The binder, a nanobody, covers a patch of a bacterial antibiotic biosynthesis monooxygenase where helices meet strands. Aromatic and aliphatic side chains line the patch, with charged ones around them.

Target sequence: MYAVTVTFQIHAEHLDAFLPLMHENAQTSLRDERGCHRFDVCTDPDQPGTVFLYELYDDRAAFDAHLASAHFKRFDAAVSDMIAAKHIATFAEVAS

Starting nanobody: QVQLQESGGGLVQPGSSLRLSCAASGFAFNLYIMHWVRQAPGKGPEWVSSISIDGSKINYATSVKGRFSISRDNPSKTLYLQMNSLRPEDSAVYYCAADPGYGFSRDVDSYDYRGQGTQVTVSS

Predicted structure:
Amino acid sequence: MYAVTVTFQIHAEHLDAFLPLMHENAQTSLRDERGCHRFDVCTDPDQPGTVFLYELYDDRAAFDAHLASAHFKRFDAAVSDMIAAKHIATFAEVAS
Amino acid sequence: QVQLQESGGGLVQPGSSLRLSCAASGFAFNLYIMHWVRQAPGKGPEWVSSISIDGSKINYATSVKGRFSISRDNPSKTLYLQMNSLRPEDSAVYYCAADPGYGFSRDVDSYDYRGQGTQVTVSS
Repeated sequence: MYAVTVTFQIHAEHLDAFLPLMHENAQTSLRDERGCHRFDVCTDPDQPGTVFLYELYDDRAAFDAHLASAHFKRFDAAVSDMIAAKHIATFAEVAS
Repeated sequence: QVQLQESGGGLVQPGSSLRLSCAASGFAFNLYIMHWVRQAPGKGPEWVSSISIDGSKINYATSVKGRFSISRDNPSKTLYLQMNSLRPEDSAVYYCAADPGYGFSRDVDSYDYRGQGTQVTVSS
């Protein structure tokens, strides 16, 4: 398994528009990508504007297929100006 | 397996030019934003420059703007940094890093460094 974590800070004026788009991207990834096994979208009412993703793929090639997908490209184009900051980490080994 | 291999460093005099290369393999290079980062002895990593997946958006640190030029060749999976008018404060180990989507990130501590880097030393 290949894990990807993303922490976003979303501009306050864009949060209400960002969250539905992110949920759609997550659901489409789980439905349409054979190599995507988990896509959690995490929020906390005490930390408005913070959005955390936990994603699991078969391997790096499956993550690259996600990046190449039409649904990811649409999502990325729609939200790129809403994001104030991001932090991405990847993990080649997952024990569960 | 993901590999990034930096090359082109050396020992040069102030005012000289160098061209760094970063050869990539094991991932879809054309889907990643690419970064150059440098680390001088006793200092933390410093962001230098970033380039978008198609090369259309480029950013530089203030300290290098006008002297350094980033470029990429997606068919050959190679990232470049042309460094002109080199100064002693440019001396560092230079690393490249790959970054998926969502605009540029300057959080250099989060980058996935896969190479040994290439040493640039500017001294008389």

The structures and binding effects described here come from a prediction model, so they are plausible estimates rather than measurements. Numbering runs sequentially along each chain, not by an antibody scheme. All mutations are in the binder, and each mutant is compared with the working design, the best so far.

## Mutant 1: G103D

G103, in CDR3, hydrogen-bonds through its backbone to target K86. With aspartate here, the nanobody is predicted to bind far more weakly. It cannot be placed reliably, perhaps because the position needs glycine's small size or backbone freedom.

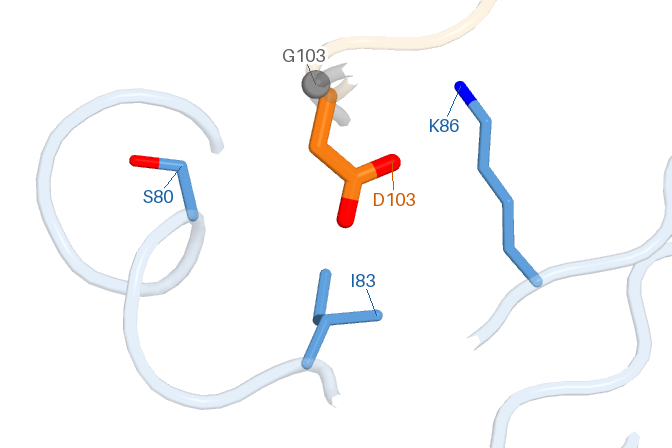
G103D laid onto the earlier pose near target S80, I83 and K86, with the old residue gray, the new orange and the target's residues blue. Each close-up shows one of several predicted models, with close polar atoms joined by dashes; the discussion ignores those that don't recur across predictions.

## Mutant 2: S105G

CDR3's S105 rests against target K86. Removing its side chain leaves predicted binding about the same. Glycine only grazes the lysine, suggesting that this contact matters little, and serine stays.

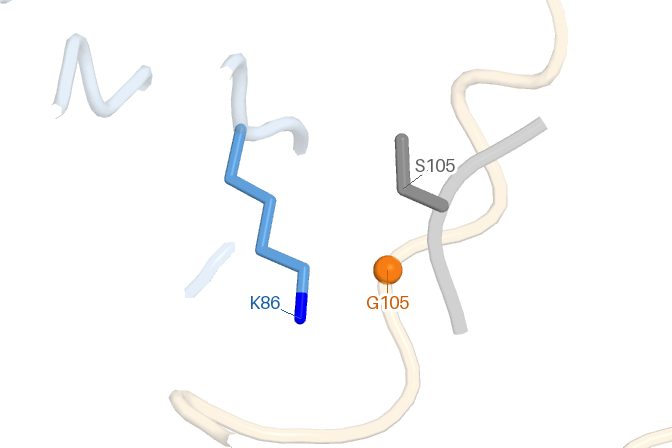
S105G beside target K86.

## Mutant 3: P100I

P100, in CDR3, lies against target F63, L67 and I88, and its backbone bonds to target K86. The isoleucine mutant is predicted to bind about as well and is not kept. Those contacts survive, but the nanobody shifts, gaining contacts with target V6, K73 and D81 while losing some with target R60 and D64. The changes may cancel.

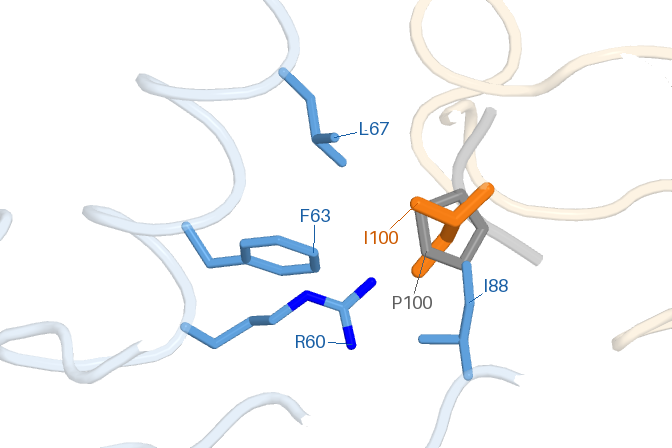
P100I with target R60, F63, L67 and I88.

## Mutant 4: L31W

L31, in CDR1, touches D64, L67 and A68 on a target helix. Tryptophan is predicted to weaken binding greatly. No dependable arrangement emerges, and the double ring is probably too bulky for this spot.

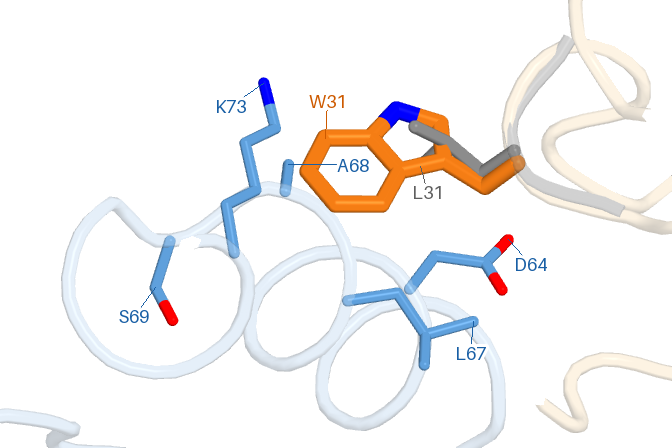
L31W laid onto the earlier pose, with target D64, L67, A68, S69 and K73.

## Mutant 5: D112L

D112, late in CDR3, forms a salt bridge with target R60. Leucine is predicted to strengthen binding, and this mutant becomes the working design. L112 settles against target A89 and T90. Target R60 now hydrogen-bonds to binder Y113 instead of Y32, and is no longer near the like charge of binder R114. Nonpolar packing and reduced repulsion plausibly outweigh the lost bridge.

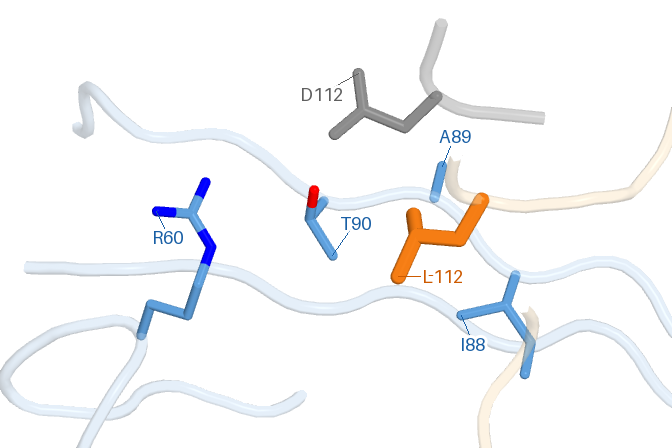
D112L with target R60, I88, A89 and T90.

## Mutant 6: G101E

The backbone of CDR3's G101 hydrogen-bonds to target K86. The glutamate mutant is predicted to bind far worse. Its placement is uncertain; although the charge complements lysine, there is likely no room for the side chain.

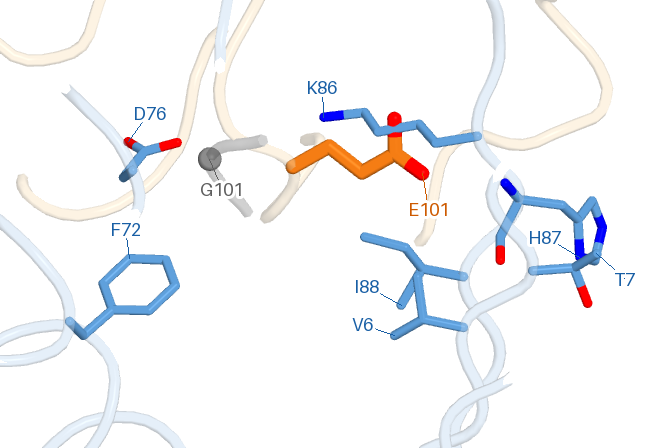
G101E laid onto the earlier pose, with target V6, F72, D76, K86 and I88.

## Mutant 7: Y102D

Y102, in CDR3, nestles among target F8, F72, F75, K86 and I88, with a backbone hydrogen bond to target D76. Much weaker binding is predicted with aspartate. The complex is no longer well defined, probably because a charge is costly to bury among phenylalanines and near an acid.

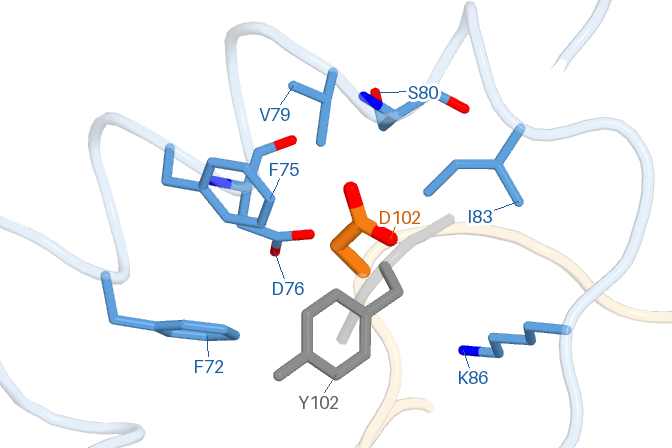
Y102D laid onto the earlier pose, with target F72, F75, D76, I83 and K86.

## Mutant 8: Y32R and Y102G

CDR1's Y32 hydrogen-bonds to target D64 and leans on target L67, while binder Y102 occupies the aromatic pocket. Together, the mutations are predicted to weaken binding sharply. There is no trustworthy structure to inspect, and this pair alone cannot show which loss matters.

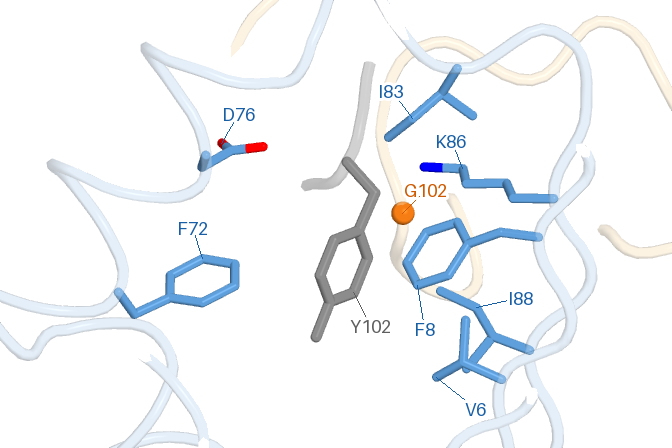
Y102G laid onto the earlier pose, with target F8, F72, D76, K86 and I88.

## Mutant 9: G103H

Histidine replaces G103, whose backbone bonds to target K86. This mutant is predicted to bind much more weakly and finds no convincing position on the target. Two chemically different replacements now suggest a constraint of space or backbone shape rather than charge.

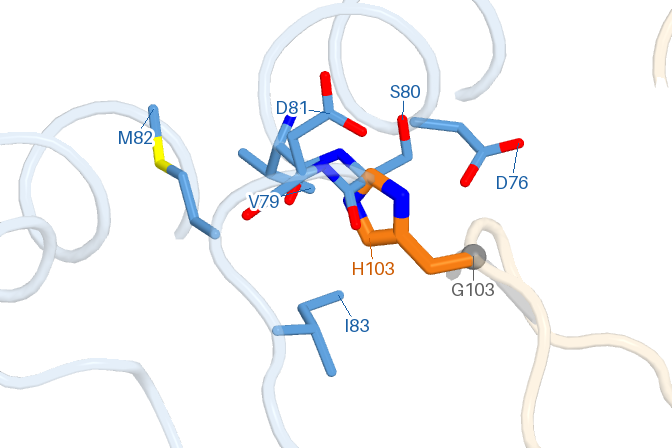
G103H laid onto the earlier pose, with target D76, V79, S80, D81 and I83.

## Mutant 10: D109L and Y113K

In CDR3, D109 only brushes target H87, while Y113 hydrogen-bonds to target R60. The double mutant is predicted to bind far worse, with no reliable docking. Lysine may repel the target arginine, but an effect of D109L on the loop cannot be excluded.

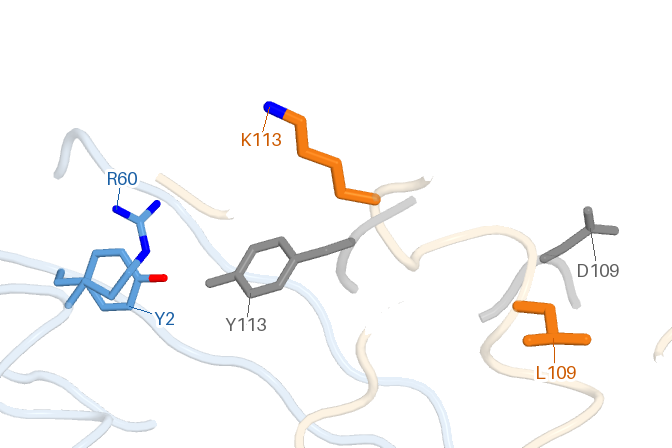
Y113K and D109L laid onto the earlier pose, with target Y2 and R60.

## Mutant 11: L31Y

Tyrosine replaces L31, which sits against target D64, L67 and A68. Predicted binding is essentially unchanged, so leucine stays. The ring keeps target L67 and A68 and trades D64 for K73, apparently finding room that tryptophan does not.

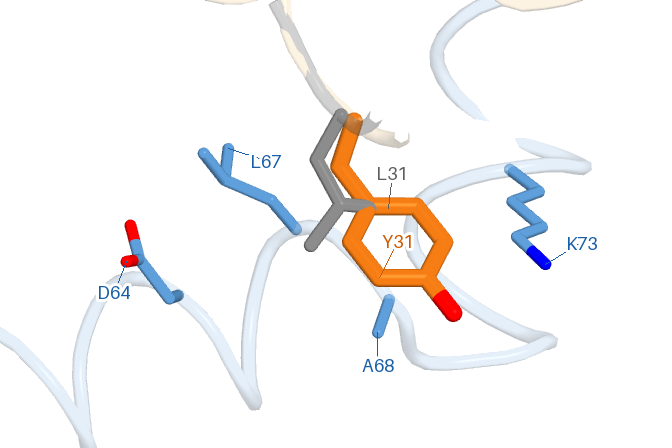
L31Y with target D64, L67, A68 and K73.

## Mutant 12: Y32L

Y32 offers a hydrogen bond to target D64 and a ring to target L67. With leucine, the binder is predicted to bind more weakly. The bond disappears, L32 scarcely reaches target L67, and binder A28 also loses hold of target D64. Tyrosine seems to help seat CDR1 on the helix.

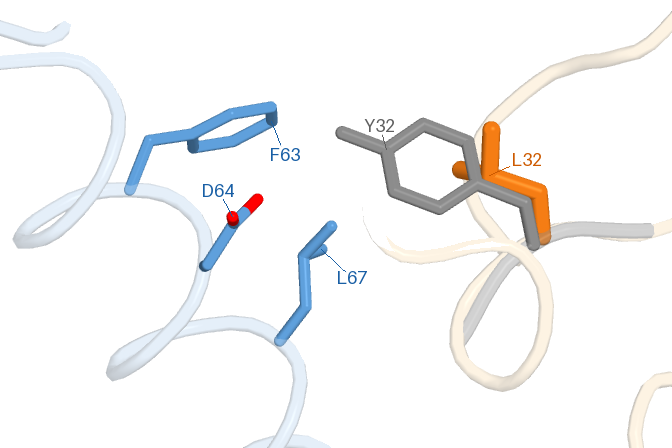
Y32L with target F63, D64 and L67.

## Mutant 13: K57T and L112D

K57, in CDR2, has no consistent target partner, while L112 lies against target A89 and T90. The pair is predicted to weaken binding severely, leaving the binding geometry uncertain. Losing leucine's packing probably contributes. However, the starting nanobody docks with D112, so K57T may also matter in a way the contacts do not explain.

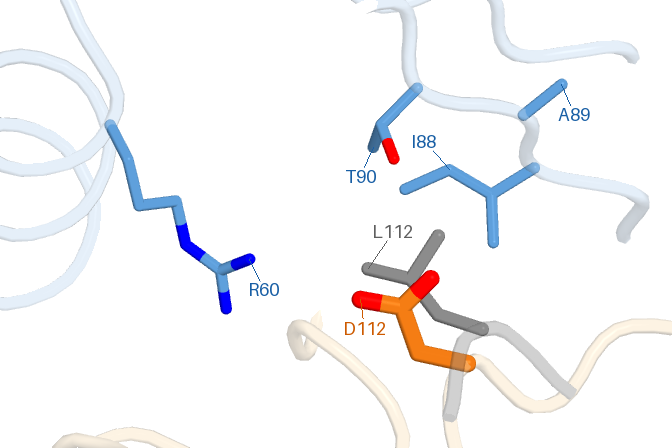
L112D with target R60, I88, A89 and T90.

## Mutant 14: A28R and I53D

A28, in CDR1, touches target D64 and bonds to it through the backbone; I53, in CDR2, makes no lasting contact. The mutant is predicted to bind more tightly, and both mutations join D112L in the working design. D53 forms a salt bridge with target K73, while R28 keeps alanine's contacts. The bridge is a likely reason, though neither mutation is tested alone.

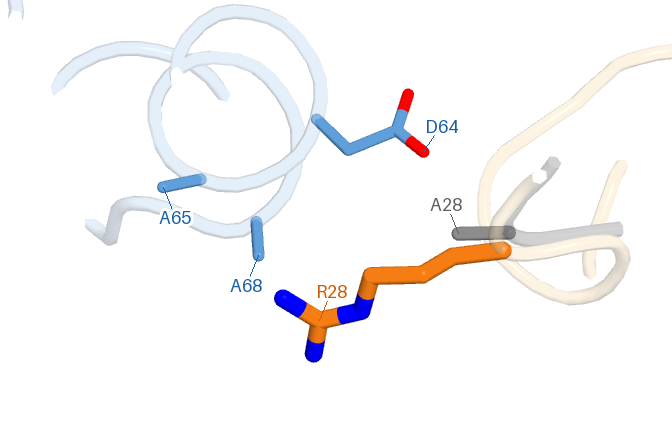
A28R with target D64, A65 and A68.

## Mutant 15: L31V

L31, still touching target D64, L67 and A68, is shortened to valine. Tighter binding is predicted, and the mutation is carried forward. V31 keeps target L67 and A68 but leaves D64. A compact side chain may fit the nonpolar part of the helix without crowding the acid.

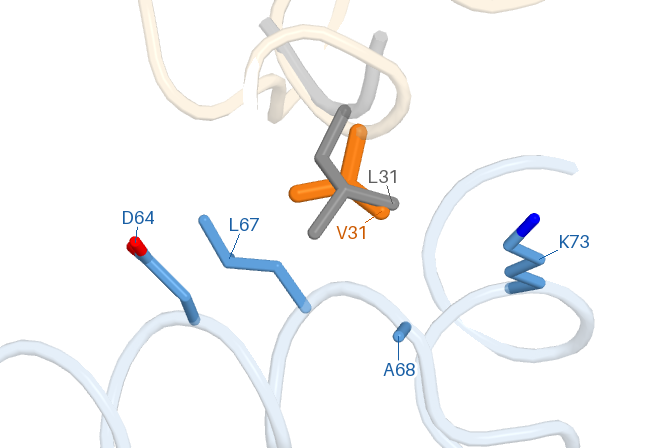
L31V with target D64, L67, A68 and K73.

## Mutant 16: Y102G

Y102 contacts target F8, F72, F75 and I88, and its backbone bonds to target D76. With glycine, the nanobody is predicted to bind about equally well; the working design keeps tyrosine. The bond to target D76 persists, binder L112 gains target I88, and binder G103 loses its bond to target K86. The contacts do not explain why the ring is so dispensable. The result hints that charge is the problem in Y102D, and Y32R in mutant 8, although the background differs.

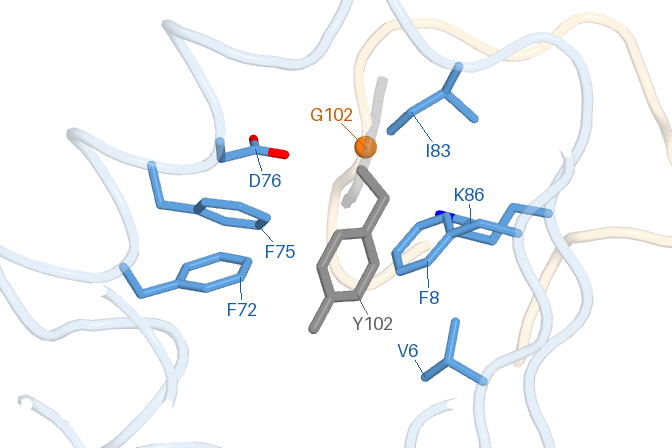
Y102G with target F8, F72, F75, D76 and K86.

## Mutant 17: Y32W and P100S

Y32 bonds to target D64 and touches both it and target L67; P100 meets target F63, L67 and I88. The combination is predicted to bind far worse. W32 keeps the hydrogen bond and reaches target F63, while S100 loses target I88. A polar serine on a nonpolar patch, a bulkier ring, or both could be responsible.

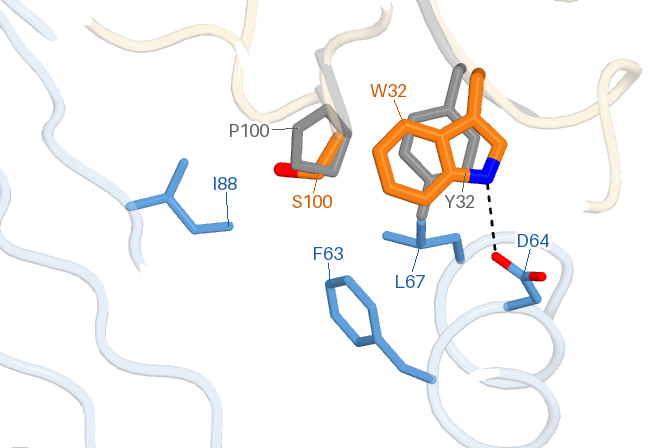
P100S and Y32W with target F63, D64, L67 and I88.

## The final design

The best design is mutant 15, carrying A28R, L31V, I53D and D112L. It is predicted to bind far more tightly than the start, with a confidently modelled interface.

Final sequence: QVQLQESGGGLVQPGSSLRLSCAASGFRFNVYIMHWVRQAPGKGPEWVSSISDDGSKINYATSVKGRFSISRDNPSKTLYLQMNSLRPEDSAVYYCAADPGYGFSRDVDSYLYRGQGTQVTVSS

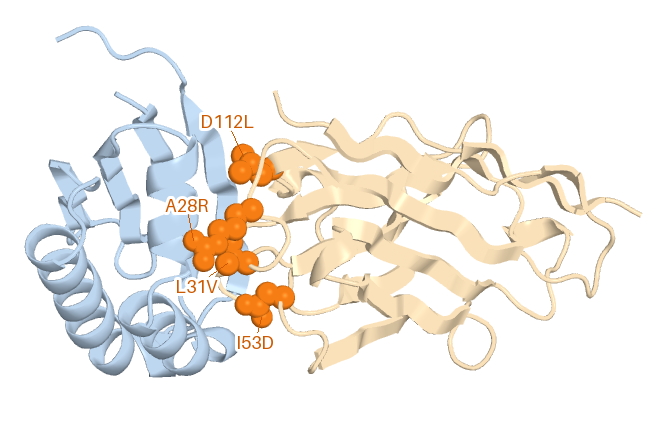
The final complex, with the target pale blue, the binder pale orange and side chains that differ from the start as orange spheres.

## What this target wants

Along the target's helices, the predictions favor a compact nonpolar residue at binder position 31 and tyrosine at 32, facing target D64, L67 and A68. They also favor binder R28 and D53 as a pair, with the acid meeting target K73.

In CDR3, they favor proline or isoleucine at 100, and glycines at 101 and 103, which join binder D99 in holding target K86. Leucine suits 112, beside target T90, with binder Y113 bonding to target R60. Position 102 accepts tyrosine or glycine, both keeping the backbone bond to target D76.

The predictions argue against replacing the glycines at 101 and 103, and against aspartate at 102, tryptophan at 31 or leucine at 32. They also disfavor the pairs Y32R/Y102G, D109L/Y113K, K57T/L112D and Y32W/P100S.